User: What surface does this minibinder cover on its target, a phospholipase A2 domain-containing protein from Pteriomorphia?

Target: MDVQVKNYLNTKNRRDSNSSEKPFAPEKTGEPEGGLGVGIFPGTKWCGLGNDASSYDDLGKFNVTDACCREHDHCPYFIDHFETKYNYQNPYPWTLSHCDCDNKLYGCLKKANTSASDEVGKLFFGLLNVHCFTFQEGEYCAKSHFSGLYCEEKGYGERAVTQTFPHQWGEDILG

Starting binder: VPELFLPSSPLYPKYREIHLKAVEMKKAGASDKELAAYLDESLKDWSPEDAYLVRVSKMFMKI

Predicted structure:
Amino acid sequence: MDVQVKNYLNTKNRRDSNSSEKPFAPEKTGEPEGGLGVGIFPGTKWCGLGNDASSYDDLGKFNVTDACCREHDHCPYFIDHFETKYNYQNPYPWTLSHCDCDNKLYGCLKKANTSASDEVGKLFFGLLNVHCFTFQEGEYCAKSHFSGLYCEEKGYGERAVTQTFPHQWGEDILG
Amino acid sequence: VPELFLPSSPLYPKYREIHLKAVEMKKAGASDKELAAYLDESLKDWSPEDAYLVRVSKMFMKI
Repeated sequence: MDVQVKNYLNTKNRRDSNSSEKPFAPEKTGEPEGGLGVGIFPGTKWCGLGNDASSYDDLGKFNVTDACCREHDHCPYFIDHFETKYNYQNPYPWTLSHCDCDNKLYGCLKKANTSASDEVGKLFFGLLNVHCFTFQEGEYCAKSHFSGLYCEEKGYGERAVTQTFPHQWGEDILG
Repeated sequence: VPELFLPSSPLYPKYREIHLKAVEMKKAGASDKELAAYLDESLKDWSPEDAYLVRVSKMFMKI
């Protein structure tokens, strides 16, 4: 169903269009933008795995949505997939960002209010419900058991604390 | 966060393996076509919903 042989996909539907609510149609462009399932939301240069932009000013077809992602990509505080950073081990396959960055992304995508911004928002804040973090002083695991099942040594100090994002994207899907 | 991505999920070890291999291939210079082919083959027997989740999870990595 949602294979990316042709298009970066939305498994809910088969649509691809400019900034309207139409399905994406990757065959129409001849070349898919960004690899489906491997990187970047079609029609953008900054929404996804790194970026495909040739410069800061290089925005994809869905330029308003893309500008939101561009700003988020410049978040100064982040933890890569499965990385231990800020005394926290990220158990997820995606990057965790400081909550300030995710708040800005949320607001930016809501303000953009296009078909593309809605799709990105649904993925990030709805389907995946990506967590964000803040810095707090407290107890952390200094050394995990090699199995990963419990903490062998604890430390005390500043560390990242993750939280669920406080707002739903406002779609009719219940998780 | 979908159950698939929780360490307690029965599919988490397989998903994590597929994910890490894809990232390794990307860092080693694999083309988008090569990555897509790897994912198509690795996810061919998965439910459409889980396969979609694995694919979209890569959209939010900073590298």

Model: It covers a hydrophobic helical patch, formed by the target's L123, F124, L127 and L128, and nearby loops bearing V38, L49, H81, F82 and P91 through T95. The structures and binding effects here are all predictions, which may be mistaken. Each design makes one swap in the template, the best binder so far.

User: What does A22→F do in the binder's first helix?

Model: It brings a predicted gain. Alanine has no lasting contact with the target, whereas phenylalanine reaches the target's L49, plausibly burying more hydrophobic surface. Binder V56 also picks up target L127, and binder K62 hydrogen-bonds to the backbone of target H72. F22 joins the template.

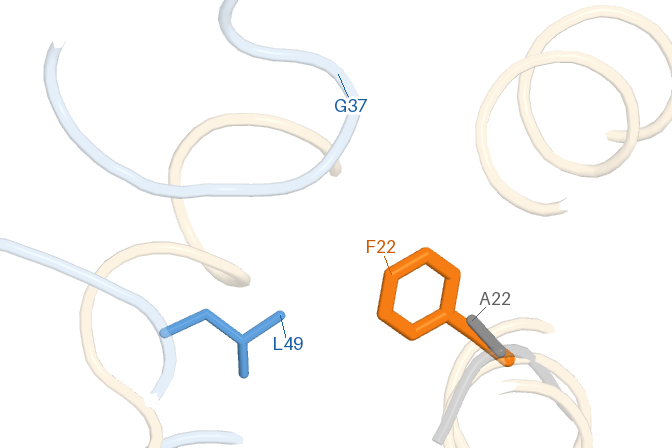
A22→F near target G37 and L49, with the old side chain gray, the new one orange and target residues blue. Throughout, dashed lines are the polar contacts of just the one model drawn; the description keeps to bonds found in a majority of the models.

User: And Y12→Q, in the same helix?

Model: Predicted affinity holds about level. Tyrosine hydrogen-bonds to the backbone of target P91, which glutamine only grazes. Elsewhere, binder H19 settles against target H81 while binder F5 leaves target L128, so the changes may offset each other. The template keeps Y12.

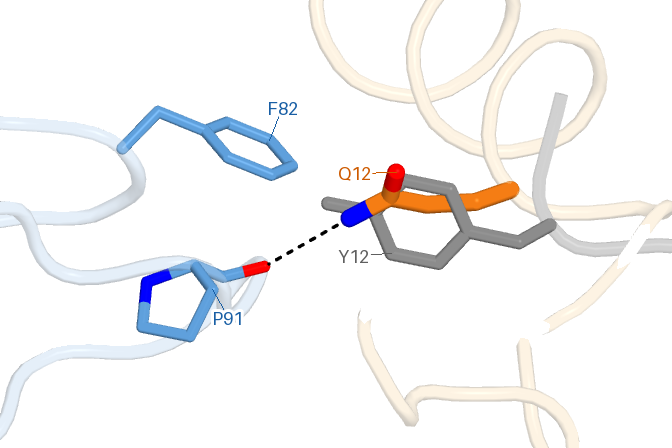
Y12→Q beside target F82 and P91.

User: How does F60→L fare in the binder's tail?

Model: This design comes out behind in the prediction. Phenylalanine lies against target L123, F124 and L128, and its backbone hydrogen-bonds to that of target T95. With leucine the pose shifts: it keeps L123 and meets target F41, but loses F124, L128 and the hydrogen bond. The ring may help hold the tail in place.

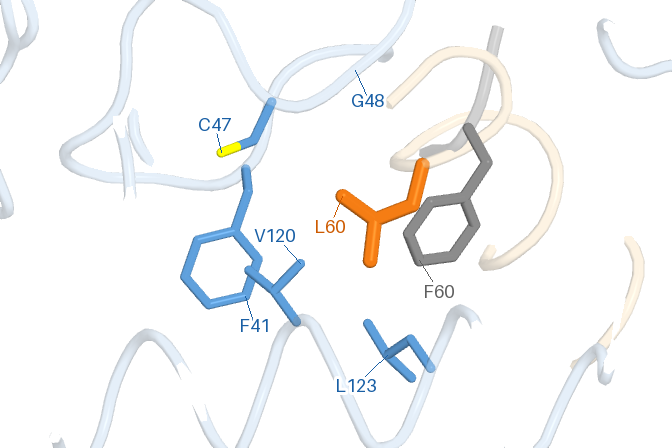
F60→L, with the old binder laid onto the new pose, among target F41, C47, G48, V120 and L123.

User: What about V56→E in the third helix?

Model: Predicted affinity falls sharply. Valine nestles among the target's L36, L123, L127 and L128, while glutamate retains only L123 and L127. Binder Y52 and M59 lose target L36 too. The likely cost is burying a charge among leucines, which cannot replace the water around it.

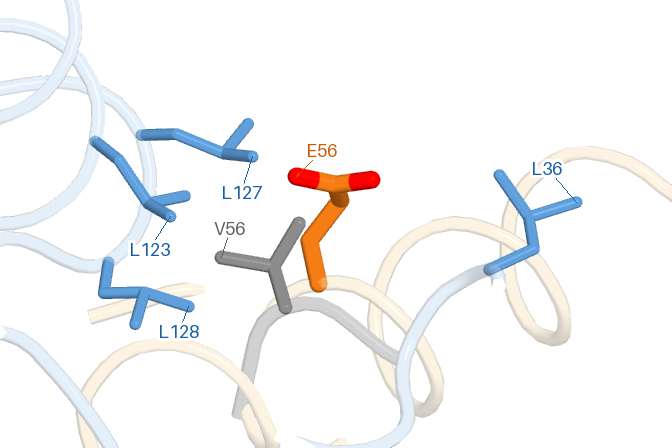
V56→E amid target L36, L123, L127 and L128.

User: What happens with V1→L at the binder's N-terminus?

Model: The design is less likely to bind, by the model. Valine touches target Y92, W94 and H131, and leucine gives up H131. Both side chains are hydrophobic, so shape probably makes the difference.

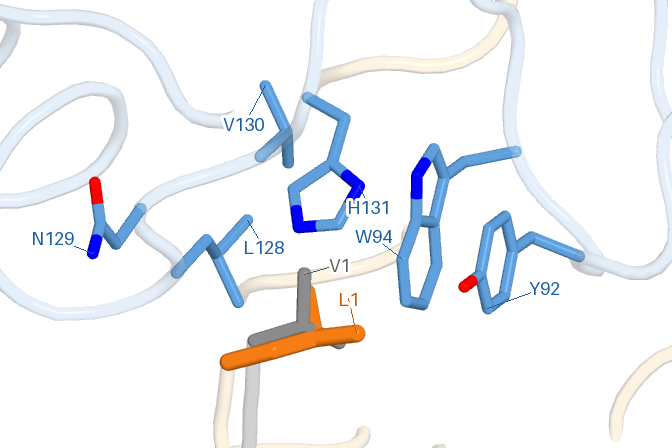
V1→L near target Y92, W94 and H131.

User: Back in the tail, what does F60→W do?

Model: It gives a predicted loss. Tryptophan preserves the backbone bond to target T95 and the contacts with F124 and L128, but trades target L123 for V120. Binder K62 also loses its bond to target H72. With both a smaller and a larger side chain behind, this pocket seems sized for phenylalanine.

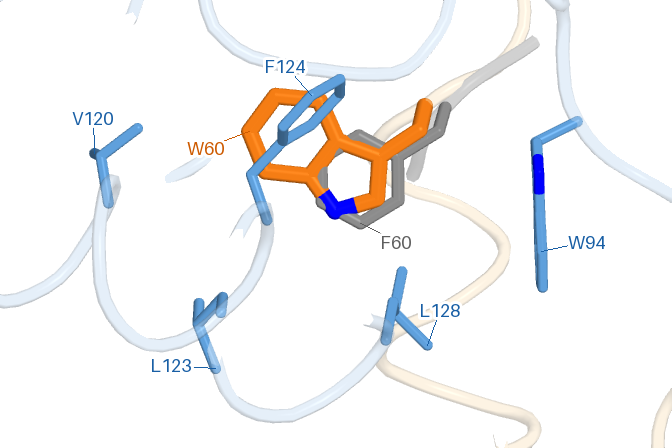
F60→W among target W94, V120, L123, F124 and L128.

User: And V23→P in the first helix?

Model: Predicted affinity falls. Valine rests against target H81, which proline hardly reaches. Hydrogen bonds also vanish between binder H19 and target H81, and between binder M61 and target G50. Proline lacks the backbone NH that a helix uses, so it may disturb its surroundings.

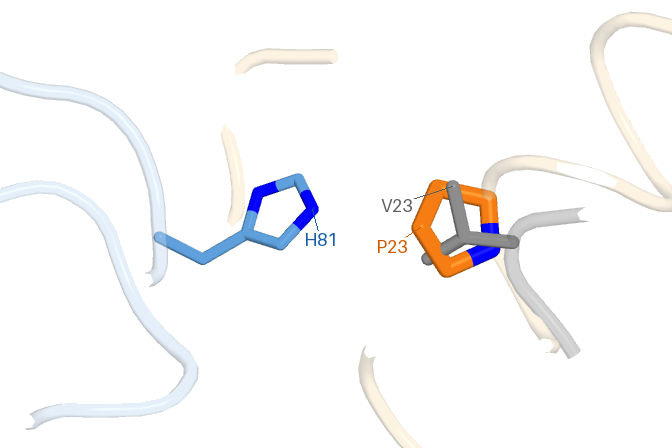
V23→P next to target H81.

User: How about I63→P at the binder's C-terminus?

Model: The prediction is essentially unchanged. The contact moves from target L49 to G50, and binder M61 loses its backbone bond to G50. A chain end probably accommodates proline more easily than a helix does. The template keeps I63.

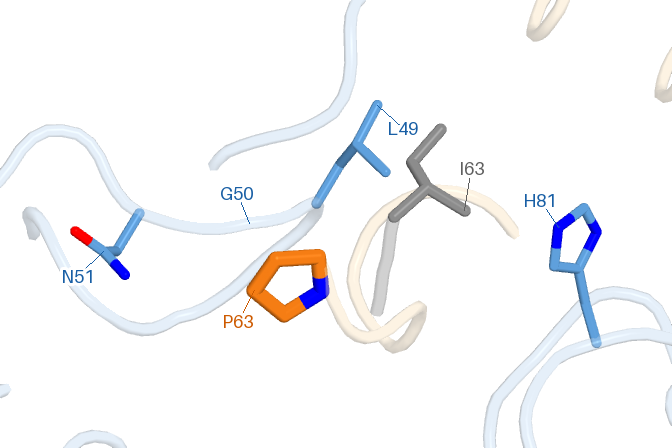
I63→P near target L49, G50, N51 and H81.

User: What does R16→Q do in the first helix?

Model: It comes out behind in the prediction. Arginine lies along target F82, while the shorter glutamine scarcely meets it, and binder D32 loses target V38. A long, positively charged side chain may suit that aromatic ring better.

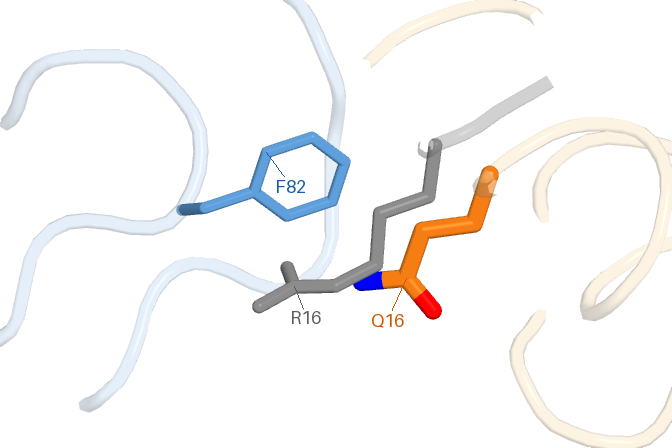
R16→Q beside target F82.

User: And R16→K?

Model: Predicted affinity rises, and K16 enters the template. Lysine keeps the contact with target F82, offering a long carbon chain and a positive charge as arginine does. Binder Y52 loses target L36, and binder K62 its bond to target H72, so the contacts don't explain the gain.

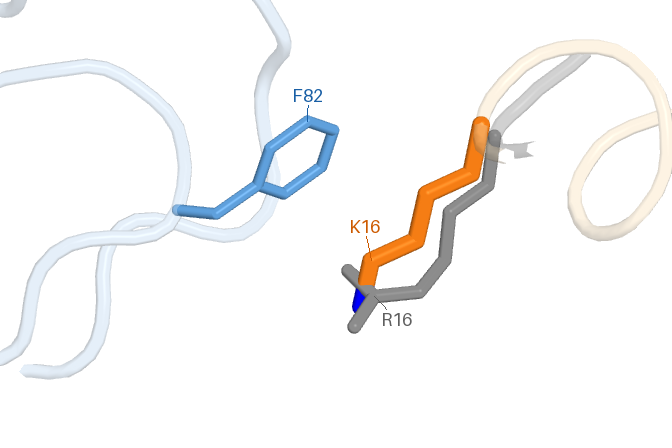
R16→K beside target F82.

User: What comes of D32→N in the second helix?

Model: The design roughly ties with the template in the prediction. Aspartate sits against target V38, which asparagine only brushes, while binder K62 regains its bond to target H72. The negative charge appears dispensable, but D32 stays.

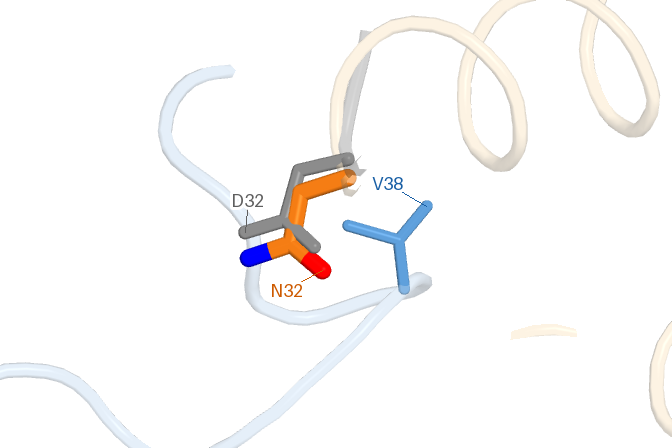
D32→N next to target V38.

User: How does Y15→M fare in the first helix?

Model: It brings a large predicted gain, and M15 is carried forward. Both residues lean on target P93, so the contacts alone don't account for it. Flexible, nonpolar methionine might fit the proline ring more comfortably than the rigid tyrosine does.

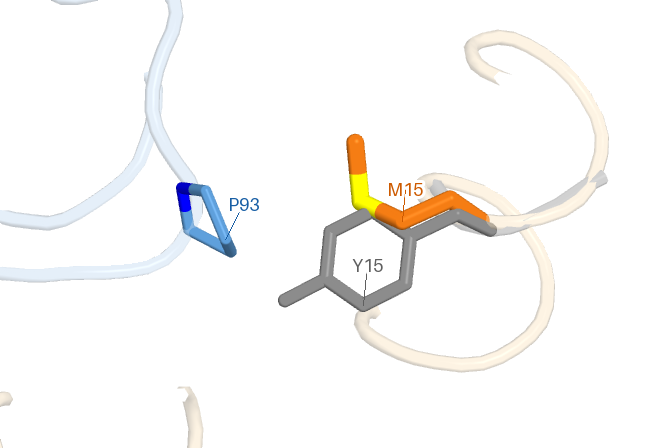
Y15→M beside target P93.

User: What about K58→H in the third helix?

Model: Predicted affinity barely moves. Lysine only skims target G37, G39 and L49, and histidine skims the last two. Binder F5 gains target L128 and binder M61 gains target P93, with no clear benefit. K58 stays.

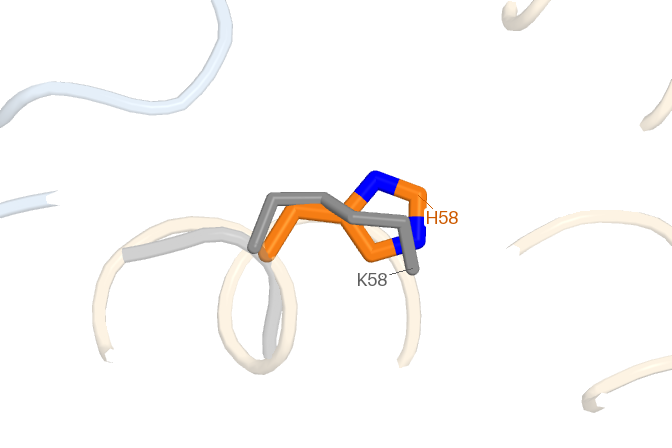
K58→H, with the old binder laid onto the new pose and no target residue close enough to draw.

User: And K58→L?

Model: This too is neutral in the prediction, leaving the template as it is. Leucine makes only glancing contact with target G39 and L49, and binder F5 again picks up target L128. The position seems too peripheral for a hydrophobic side chain to help.

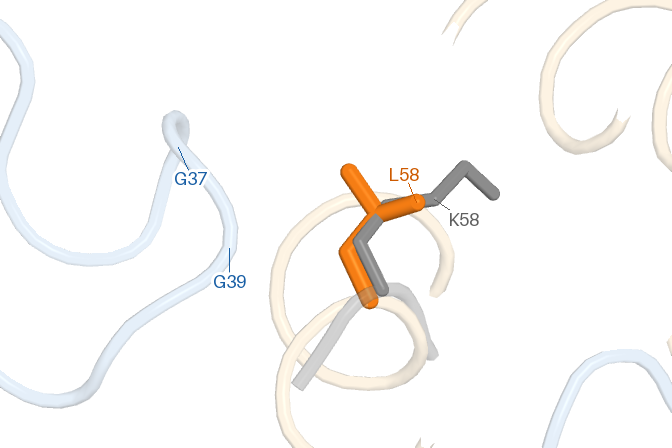
K58→L near target G37 and G39.

User: What does F5→Y do in the binder's opening loop?

Model: The result is a predicted loss. Tyrosine keeps phenylalanine's contacts with target P93 and W94 and adds Y92, but binder M61 loses target H81. The hydroxyl may be awkward to bury here; an added contact need not be an improvement.

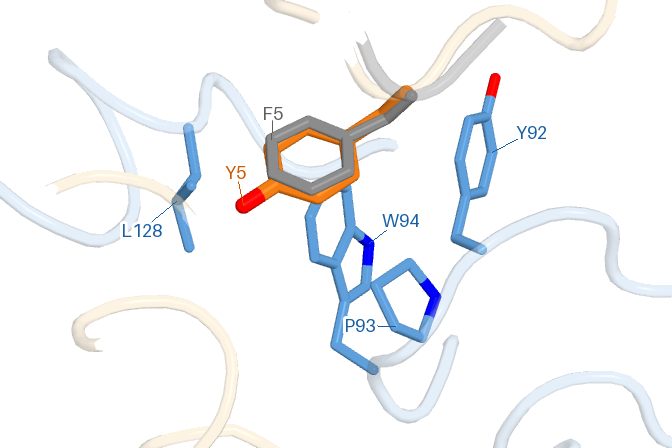
F5→Y among target Y92, P93, W94 and L128.

User: How about V1→K?

Model: By the model, this design is less likely to bind. Lysine leaves valine's partners, target Y92, W94 and H131, for N129. That cluster of rings probably prefers a nonpolar neighbour, and a new contact between binder F5 and target L128 doesn't compensate.

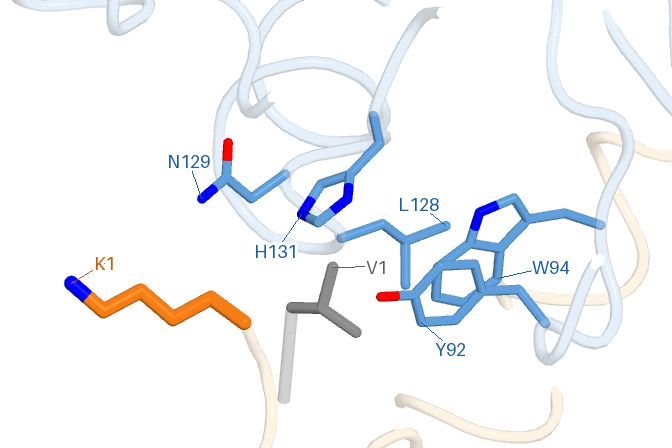
V1→K near target Y92, W94, N129 and H131.

User: What happens with K16→R, restoring the original residue?

Model: The prediction stays about even, so the template keeps K16. Either residue meets target F82, and binder F5 gains target L128. Lysine's earlier advantage doesn't reappear now that the binder has M15, so it may depend on context or reflect variation in the predictions.

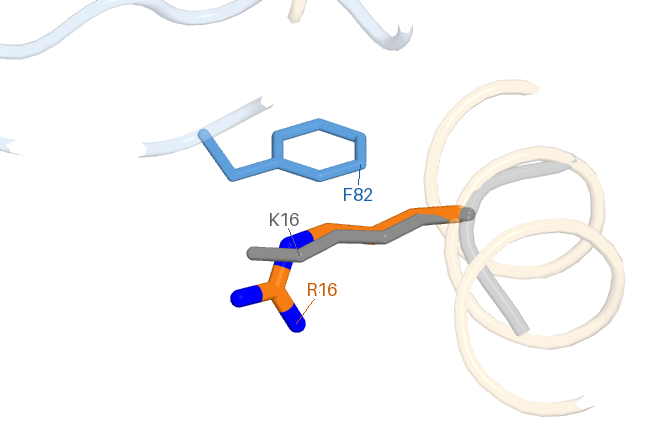
K16→R beside target F82.

User: And V1→M?

Model: There is little predicted change, and V1 stays. Methionine holds the same target residues, Y92, W94 and H131, while binder F5 gains target L128. Leucine and lysine both lose H131 and fall behind, suggesting that reaching the whole cluster matters.

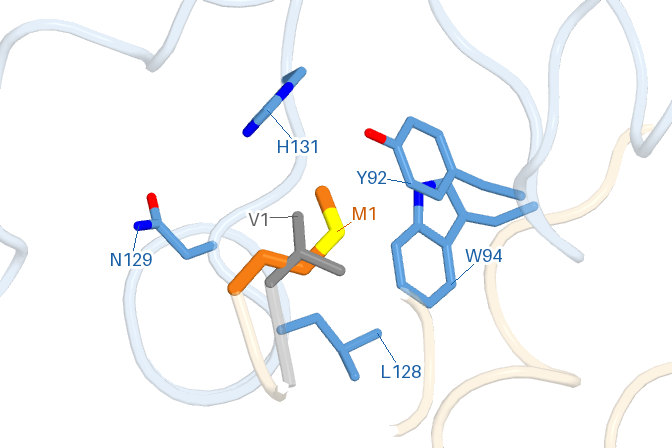
V1→M near target Y92, W94 and H131.

User: What does Y12→I do?

Model: It comes out far behind in the prediction. The hydrogen bond to the backbone of target P91 disappears, isoleucine finds no stable contact, and binder L20 loses target F82. Glutamine also lacks that bond yet holds level, so the bond can't be the whole explanation. Short, beta-branched isoleucine may also alter how the helix sits.

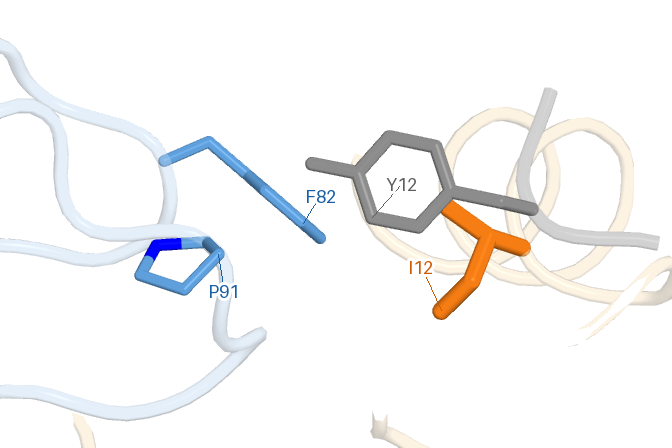
Y12→I beside target F82 and P91.

User: Which design is best overall?

Model: The template carrying A22→F, R16→K and Y15→M. It comes out far ahead of the start in the prediction, and its interface is modelled with confidence.

Final binder: VPELFLPSSPLYPKMKEIHLKFVEMKKAGASDKELAAYLDESLKDWSPEDAYLVRVSKMFMKI

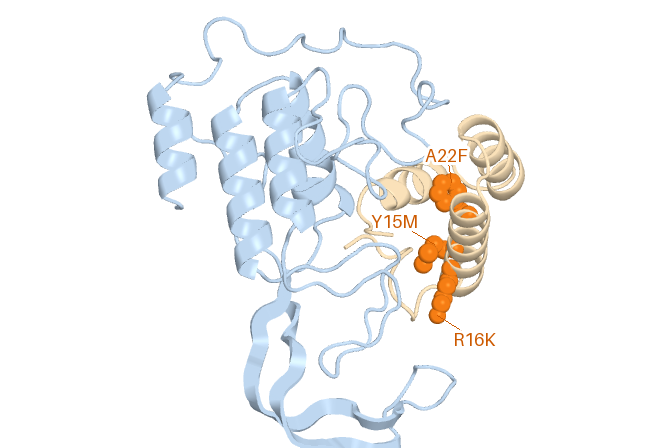
The final complex, with the target pale blue, the binder pale orange and the swapped side chains M15, K16 and F22 as orange spheres.

User: So what does this target want from a binder?

Model: The predictions favor well-fitted nonpolar side chains on the target's hydrophobic helix: binder V56 among its leucines, and binder F60 against L123, F124 and L128, with a backbone bond to target T95.

Along the target's loops, they favor a binder with phenylalanine at 22 for target V38 and L49, methionine at 15 for target P93, and lysine or arginine at 16 for target F82. Binder V23 suits target H81, and binder F5 suits target P93 and W94. Binder position 1 takes valine or methionine, and position 12 tyrosine or glutamine. Positions 32, 58 and 63 tolerate the swaps tried.

Above all, the predictions disfavor glutamate at binder position 56 and isoleucine at 12. They also count against proline at 23, leucine or tryptophan at 60, glutamine at 16, tyrosine at 5, and leucine or lysine at 1.